Substitutions in a minibinder against the phosphatase NrnA

The binder covered a surface of the bifunctional oligoribonuclease and PAP phosphatase NrnA that combined arginine-rich strands, helices bearing charged and polar groups, and loops with both polar and hydrophobic side chains. All structures and binding effects described here were predicted by computation, and none was measured at the bench.

Target sequence: MISTLNEIMKCIEDNDTIIIHRHVRPDPDAYGSQLGLKYYIQQKFPQKQVFAVGEAESSLSFIGELDNIDDKTYQDALVIVCDTANAPRIDDERYSTGRKLIKIDHHPAVDQYGDINLVNTNASSTSEIIYDLISHFNDEAIVNKDIASVLYLGIVGDTGRFLFNNTSEHTMEIAGKLIGHDIDHNALLNKMMEKDPKMLPFQGYVLQHFELMGDGFCQVKITEDVLEQFGIQPNEASQFVNTIADIKGLKIWVFAVDEGSEIRCRLRSKGQLIINDIAQDFGGGGHPNASGVSVDSWDEFEQLATALRTKLN

Starting binder, 66 residues: RDKYEILENPEEMTEEDAKELLKDPDLFDAFEGILLGEDGELNQEKLKQFSAYLSSTDIQKLAGLI

Modelled complex:
Amino acid sequence: MISTLNEIMKCIEDNDTIIIHRHVRPDPDAYGSQLGLKYYIQQKFPQKQVFAVGEAESSLSFIGELDNIDDKTYQDALVIVCDTANAPRIDDERYSTGRKLIKIDHHPAVDQYGDINLVNTNASSTSEIIYDLISHFNDEAIVNKDIASVLYLGIVGDTGRFLFNNTSEHTMEIAGKLIGHDIDHNALLNKMMEKDPKMLPFQGYVLQHFELMGDGFCQVKITEDVLEQFGIQPNEASQFVNTIADIKGLKIWVFAVDEGSEIRCRLRSKGQLIINDIAQDFGGGGHPNASGVSVDSWDEFEQLATALRTKLN
Amino acid sequence: RDKYEILENPEEMTEEDAKELLKDPDLFDAFEGILLGEDGELNQEKLKQFSAYLSSTDIQKLAGLI
């Protein structure tokens, strides 16, 4: 790994043009690692041309701007792909037309598509790896507000705001150092967490209208009228199935959405209570703790609910 | 093939499979169950396995975390 870091830096030093890719349908780490590396190289080597390419994601555009470049730019370029486990997921197919290809990734090493591959599966994110690269070359003094902001967002995105078990002591140390670069981390996190305003009133409806029973069963029933009231499509409503999951004492819950032609029921349970057998009895199926059933009426829904509650006797 | 087979064989997942997973409520429900496991805690091994083929945003939406 240390020799790979030195080899990567040698390639950066030897090339005047550097083009950085990431995966399709980017997430905060794809943006953060890509732009963090771009900004770092620009600061360390102001004479180089450094580009970040890929299709912009409107919800992430607040993180930074991507570049539009001609095919000719690849002719003599070093290409670096961040945060992308396999070649088919690399955004922009021109990645293969450069002089040399480097992979920098934290995902399982399922495709070593680079001429040089830096893969650390113990890292929380590729943004963490980019900071490790900066630290390895003693370049912490180069880290400015822009570099720190994008790397911080990448780490926050891939750790689920530090809730996931991929969050290490090293991850937290890096995050602390990044905040120390005068980033507006509160404003950045607020932008990352923004929601479509129609979704909030609907979530409020779910929070107000769940029906919690004394046996640890809970149901939420969403009628067509409710969907119309909030301007919510059925698939948008389904995203709220776990809104009530943290209720103390909850064991089984059902989120039912009337789609017109049928009522789609999403079933959930905790621990050793399995519910996919009940789902199968009603023509559905799925995982023992998360299954789906379509019923034709609210009467059939009540039969499903009764069947689920037998698991609680 | 069984539509749930992509959940057992993520290394065979295509971009079109990933889009279908995000749109098919049966696959969505099954995938959430895989990620959360029996105790309702995130299955870090499955999360890591699928992270090679789905973005972290897609995984978090499917797990009901955002």

Each mutant was made from the running best, initially the starting binder, and compared with it. Target residues are labelled as such, and all others belong to the binder.

1. D39G and L54F changed loop residues that grazed target G271 and R89, respectively. The mutant came out level in the prediction and was not kept. G39 made no lasting contact, and F54 still only brushed target R89, suggesting that neither change mattered much. Elsewhere, A30 and I66 gained packing, while G33 lost its backbone hydrogen bond to target H287.

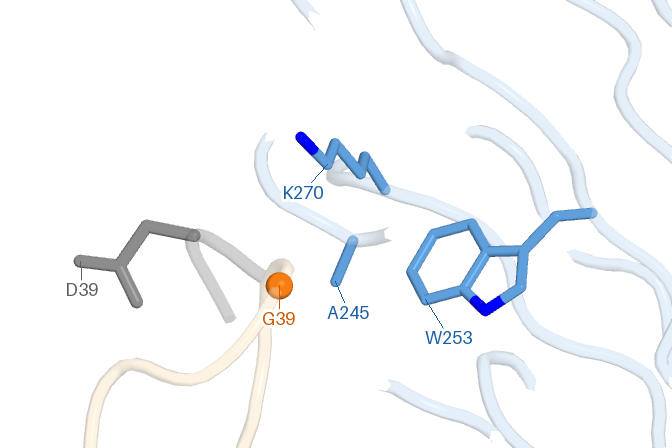
D39G near target A245, W253 and K270, with the old binder overlaid on the new pose (old side chain gray, new orange, target residues blue). Dashes in these pictures mark polar contacts in a single prediction; the text follows the consensus of the predictions, so the two can differ.

2. S56H replaced a helix 5 serine that hydrogen-bonded to target D27 and D158. The substitution was computed to be unfavorable and was dropped. The mutant could not be placed reliably on the target, perhaps because an imidazole ring was too large for a site where a small hydroxyl had fitted between two aspartates.

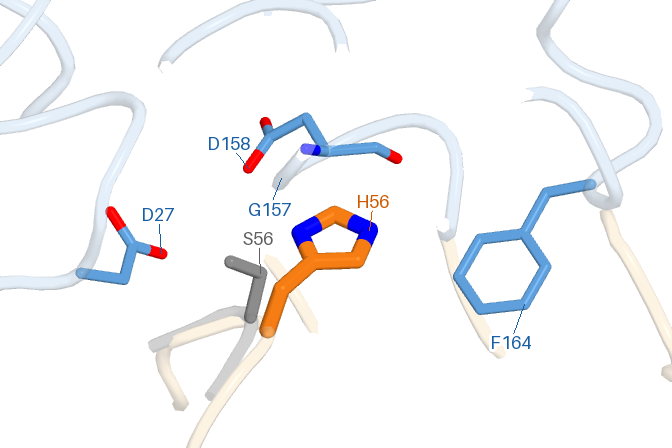
S56H with target D27, G157, D158 and F164.

3. D29K reversed the charge of a helix 3 aspartate that formed salt bridges with target R264, R266 and R268. This mutant came out far behind in the prediction. No dependable binding geometry emerged, and the likely cause was a positive side chain facing three arginines that had previously shared a carboxylate.

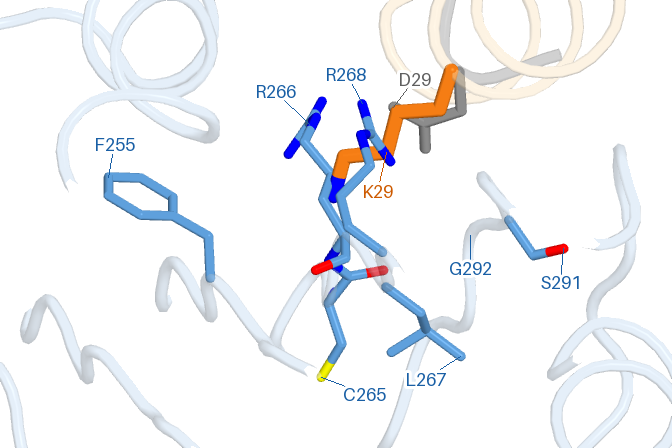
D29K, overlaid on the earlier pose, with target R266, R268 and S291.

4. L47Y altered a helix 4 leucine that only skimmed target F164. It was computed to be favorable, and the mutant became the running best. Y47 lay against target F164 and hydrogen-bonded to the backbone of target D158, while Q44 also gained contact with the phenylalanine. The longer aromatic side chain probably filled space that leucine could not reach.

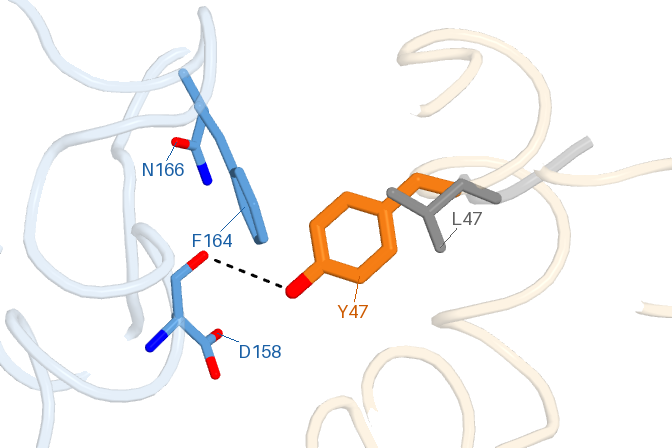
L47Y beside target D158, F164 and N166.

5. S56T added a methyl group to the serine bonded to target D27 and D158. The prediction put it behind the running best. T56 preserved those hydrogen bonds and pressed against both aspartates, so lost contacts did not explain the result. Taken with S56H, it suggested a tight polar site with little tolerance for extra bulk.

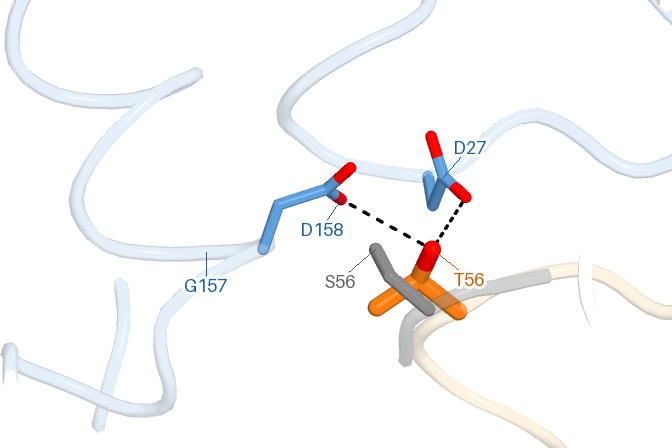
S56T with target D27, G157 and D158.

6. E32H exchanged a helix 3 glutamate that formed a salt bridge with target R268 and a hydrogen bond with target N242. The computed effect was neutral, and E32 stayed. Histidine hydrogen-bonded to both partners and rested against target V241 and R268, which may have compensated for the missing charge pair.

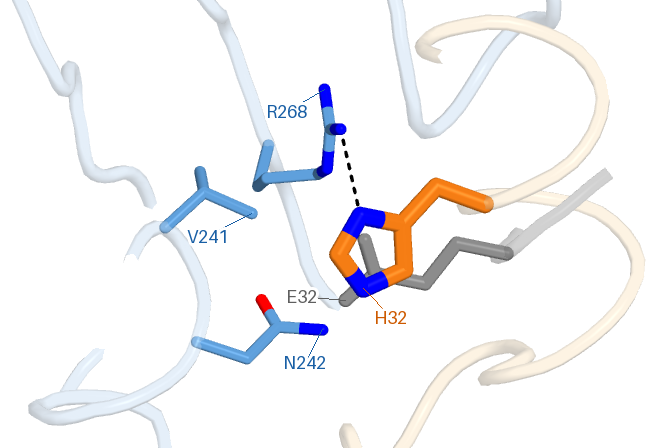
E32H among target V241, N242 and R268.

7. A52V and D58E were introduced together. The backbone of A52, in helix 4, hydrogen-bonded to target N86, and D58, in helix 5, paired with target R25. The mutant came out ahead in the prediction, and both substitutions were carried forward. V52 kept the backbone bond and nestled against target A85, P108 and V110, while E58 added packing to the salt bridge. Either larger side chain could have improved the fit. Elsewhere, Y4, E15 and I34 gained contacts, and the losses included the Y47 hydrogen bond.

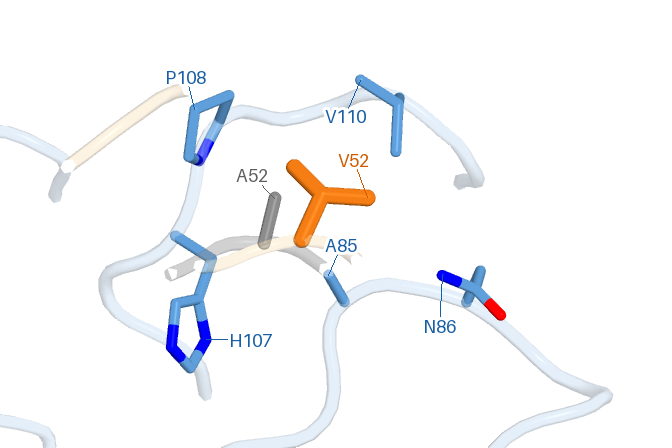
A52V with target A85, N86, P108 and V110.

8. Y47W enlarged the aromatic residue lying against target F164. It was computed to be strongly unfavorable, and the complex could not be modelled with confidence. Since tyrosine had outperformed leucine, the site appeared to accommodate a single ring but not the broader indole.

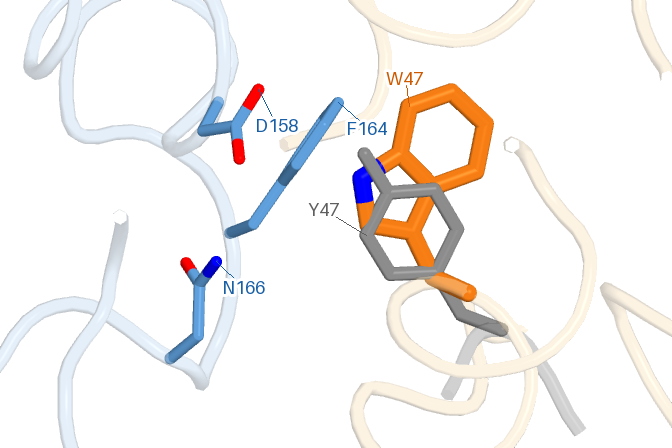
Y47W, overlaid on the earlier pose, with target D158, F164 and N166.

9. F28Q replaced a helix 3 phenylalanine in marginal contact with target S238. The prediction placed this mutant ahead, making it the running best. Q28 had no persistent partner on the target, so its own contacts did not explain the gain. E32 gained packing against target R268, and E38 regained a backbone hydrogen bond with target G271, hinting at a small change in how the binder sat.

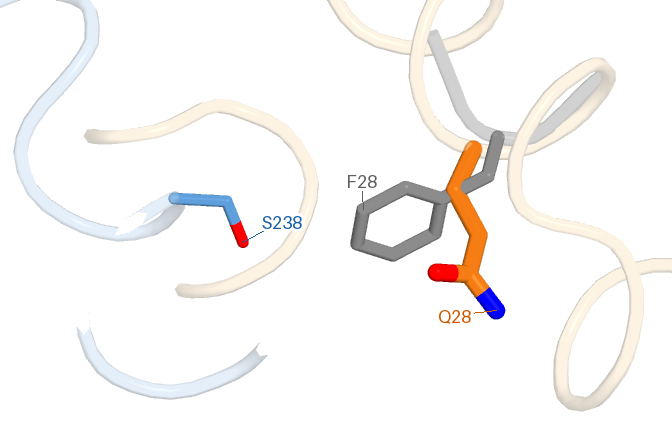
F28Q near target S238.

10. Y4Q and L54Q put glutamine in place of a helix 1 tyrosine that covered target G285 and G286 and a loop leucine that brushed target R89. Together they were computed to be highly unfavorable, and no reliable placement was found. Losing a flat ring over the glycines may have been costly, as may losing hydrophobicity at position 54, where phenylalanine had been tolerated. The two effects could not be separated.

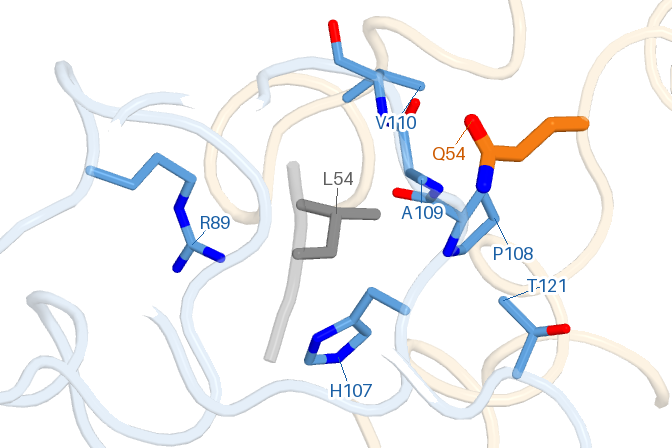
L54Q, overlaid on the earlier pose, with target R89, H107 and P108.

11. L65D changed a leucine near the C terminus that leaned on target F164. The mutant came out behind in the prediction and was set aside. D65 held no stable contact, presumably because a short, charged side chain was a poor partner for the face of an aromatic ring.

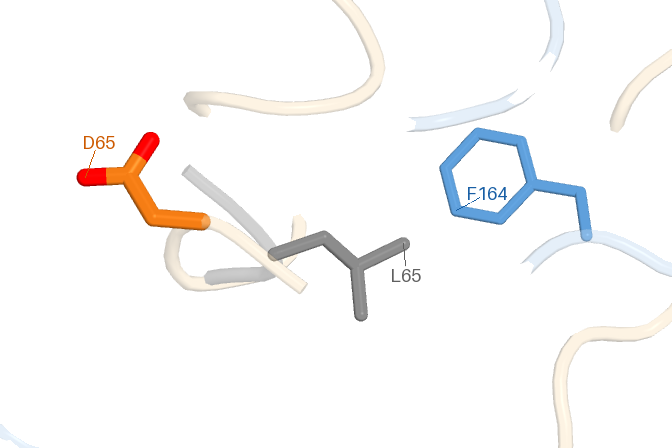
L65D beside target F164.

12. D29Q neutralized the aspartate bridging target R264, R266 and R268, and S51T altered a helix 4 serine lightly touching target R89, H107 and P108. The pair fell far behind in the prediction. Q29 remained against two of the arginines and hydrogen-bonded to the backbone of target G292, but the salt bridges were gone. T51 gained a backbone bond to target H107, while E32, G33 and E38 lost contacts. Given D29K, the missing negative charge was the likelier cause, although S51T was not tested alone.

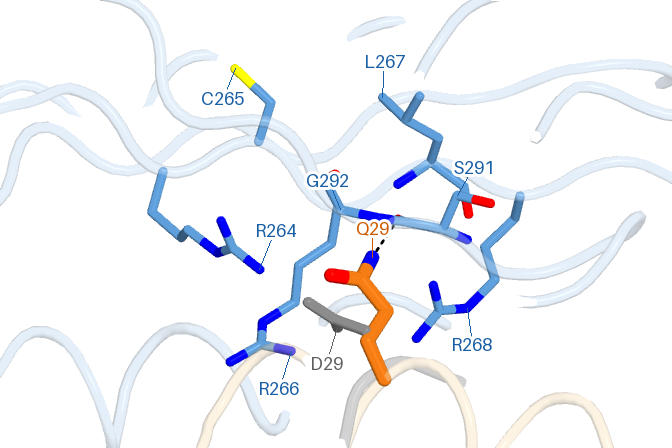
D29Q with target R264, R266, R268 and G292.

13. E8D shortened a helix 1 glutamate that had no consistent target contact. The prediction was essentially unchanged, and E8 was retained. D8 was equally unengaged, as expected for a peripheral position. E15 gained salt bridges with target R25 and R89, possibly offset by contacts lost at I34 and Y53.

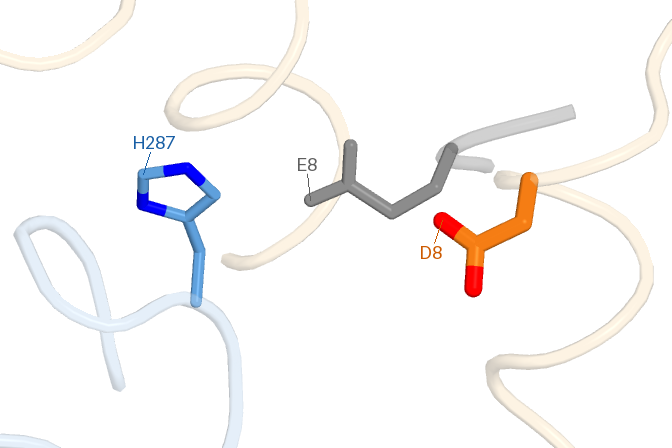
E8D with target H287.

14. P25E replaced a helix 3 proline whose backbone hydrogen-bonded to target R264. It was computed to be neutral and was not adopted. E25 kept that bond and formed a salt bridge with target R266, but it also approached target E259 and E262, whose repulsion may have cancelled the benefit.

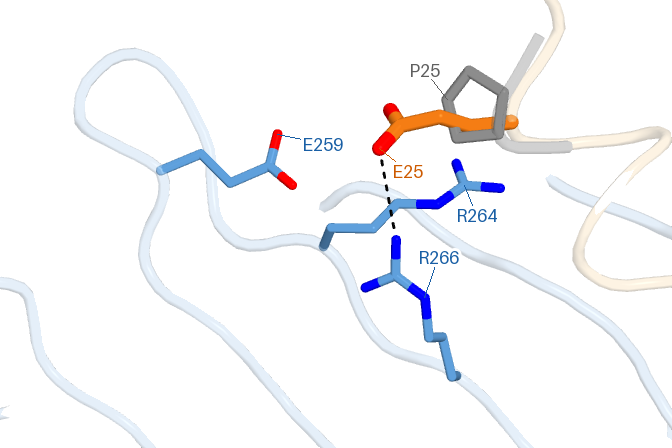
P25E near target E259, R264 and R266.

15. E38A trimmed a loop glutamate that hydrogen-bonded to target Q272 and lay against target G271, bonding backbone to backbone. The mutant tied with the running best in the prediction, so E38 remained. Alanine preserved both contacts with target G271, suggesting that the lost bond to target Q272 contributed little.

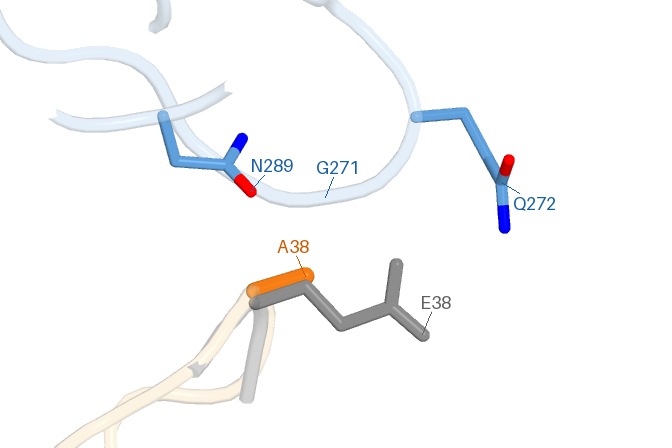
E38A with target G271, Q272 and N289.

16. S55R lengthened a loop serine that rested against target D27. The computed effect was strongly unfavorable. R55 hydrogen-bonded to the backbone of target P26 but pressed its positive charge close to target R25. E58 lost its packing against that target arginine, and Y53 lost a backbone bond to target R89. Repulsion and crowding probably outweighed the added contacts.

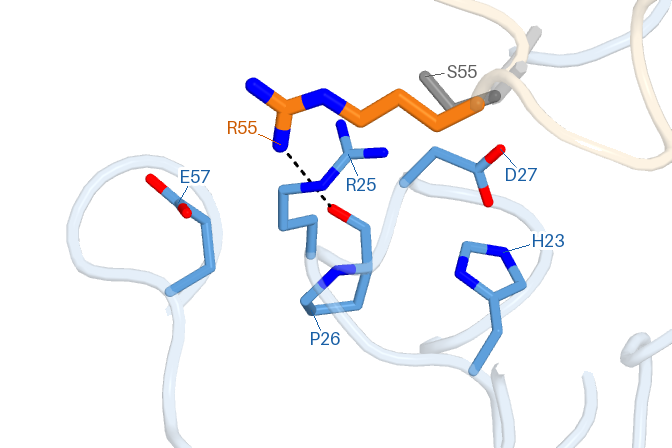
S55R among target R25, P26 and D27.

17. P25E was combined with K48R. The P25 backbone bonded to target R264, while K48, in helix 4, lay against target P108 and hydrogen-bonded to the backbone of target T121. The mutant came out about even in the prediction, and neither substitution was kept. E25 again bridged to target R266 near the two target glutamates, whereas R48 only grazed the lysine's partners. As P25E alone had been neutral, K48R seemed to matter little.

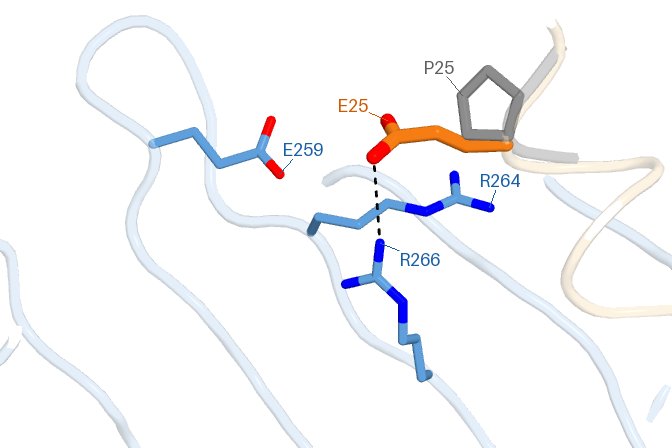
P25E in the double mutant, with target E259, R264 and R266.

The best design overall carried F28Q, L47Y, A52V and D58E. It came out far ahead of the starting binder in the prediction, with a confidently modelled interface.

Final binder: RDKYEILENPEEMTEEDAKELLKDPDLQDAFEGILLGEDGELNQEKYKQFSVYLSSTEIQKLAGLI

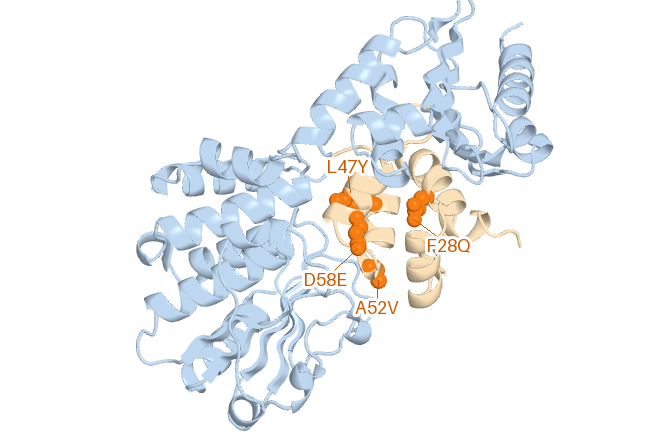
The final complex, with the target pale blue, the binder pale orange and side chains that differ from the start as orange spheres.

The predictions favored a binder that met the target's arginines with acidic side chains. D29 lay at the center of target R264, R266 and R268, flanked by D26 and E32, although histidine served equally at position 32. E58 paired with target R25. Around target F164, the preference was for tyrosine at position 47 and leucine at 65, accompanied by L42 and Q60. Valine at 52 fitted the patch formed by target A85, P108 and V110, and Y4 covered target G285 and G286, though neither position was varied alone. Small serines suited positions 55 and 56, beside target D27, and glutamine was preferred to phenylalanine at 28. Positions 8, 25 and 38 tolerated the changes tried. The predictions argued against removing or reversing the charge at 29, placing a positive charge beside target R25, enlarging residue 56, or introducing tryptophan at 47 or aspartate at 65.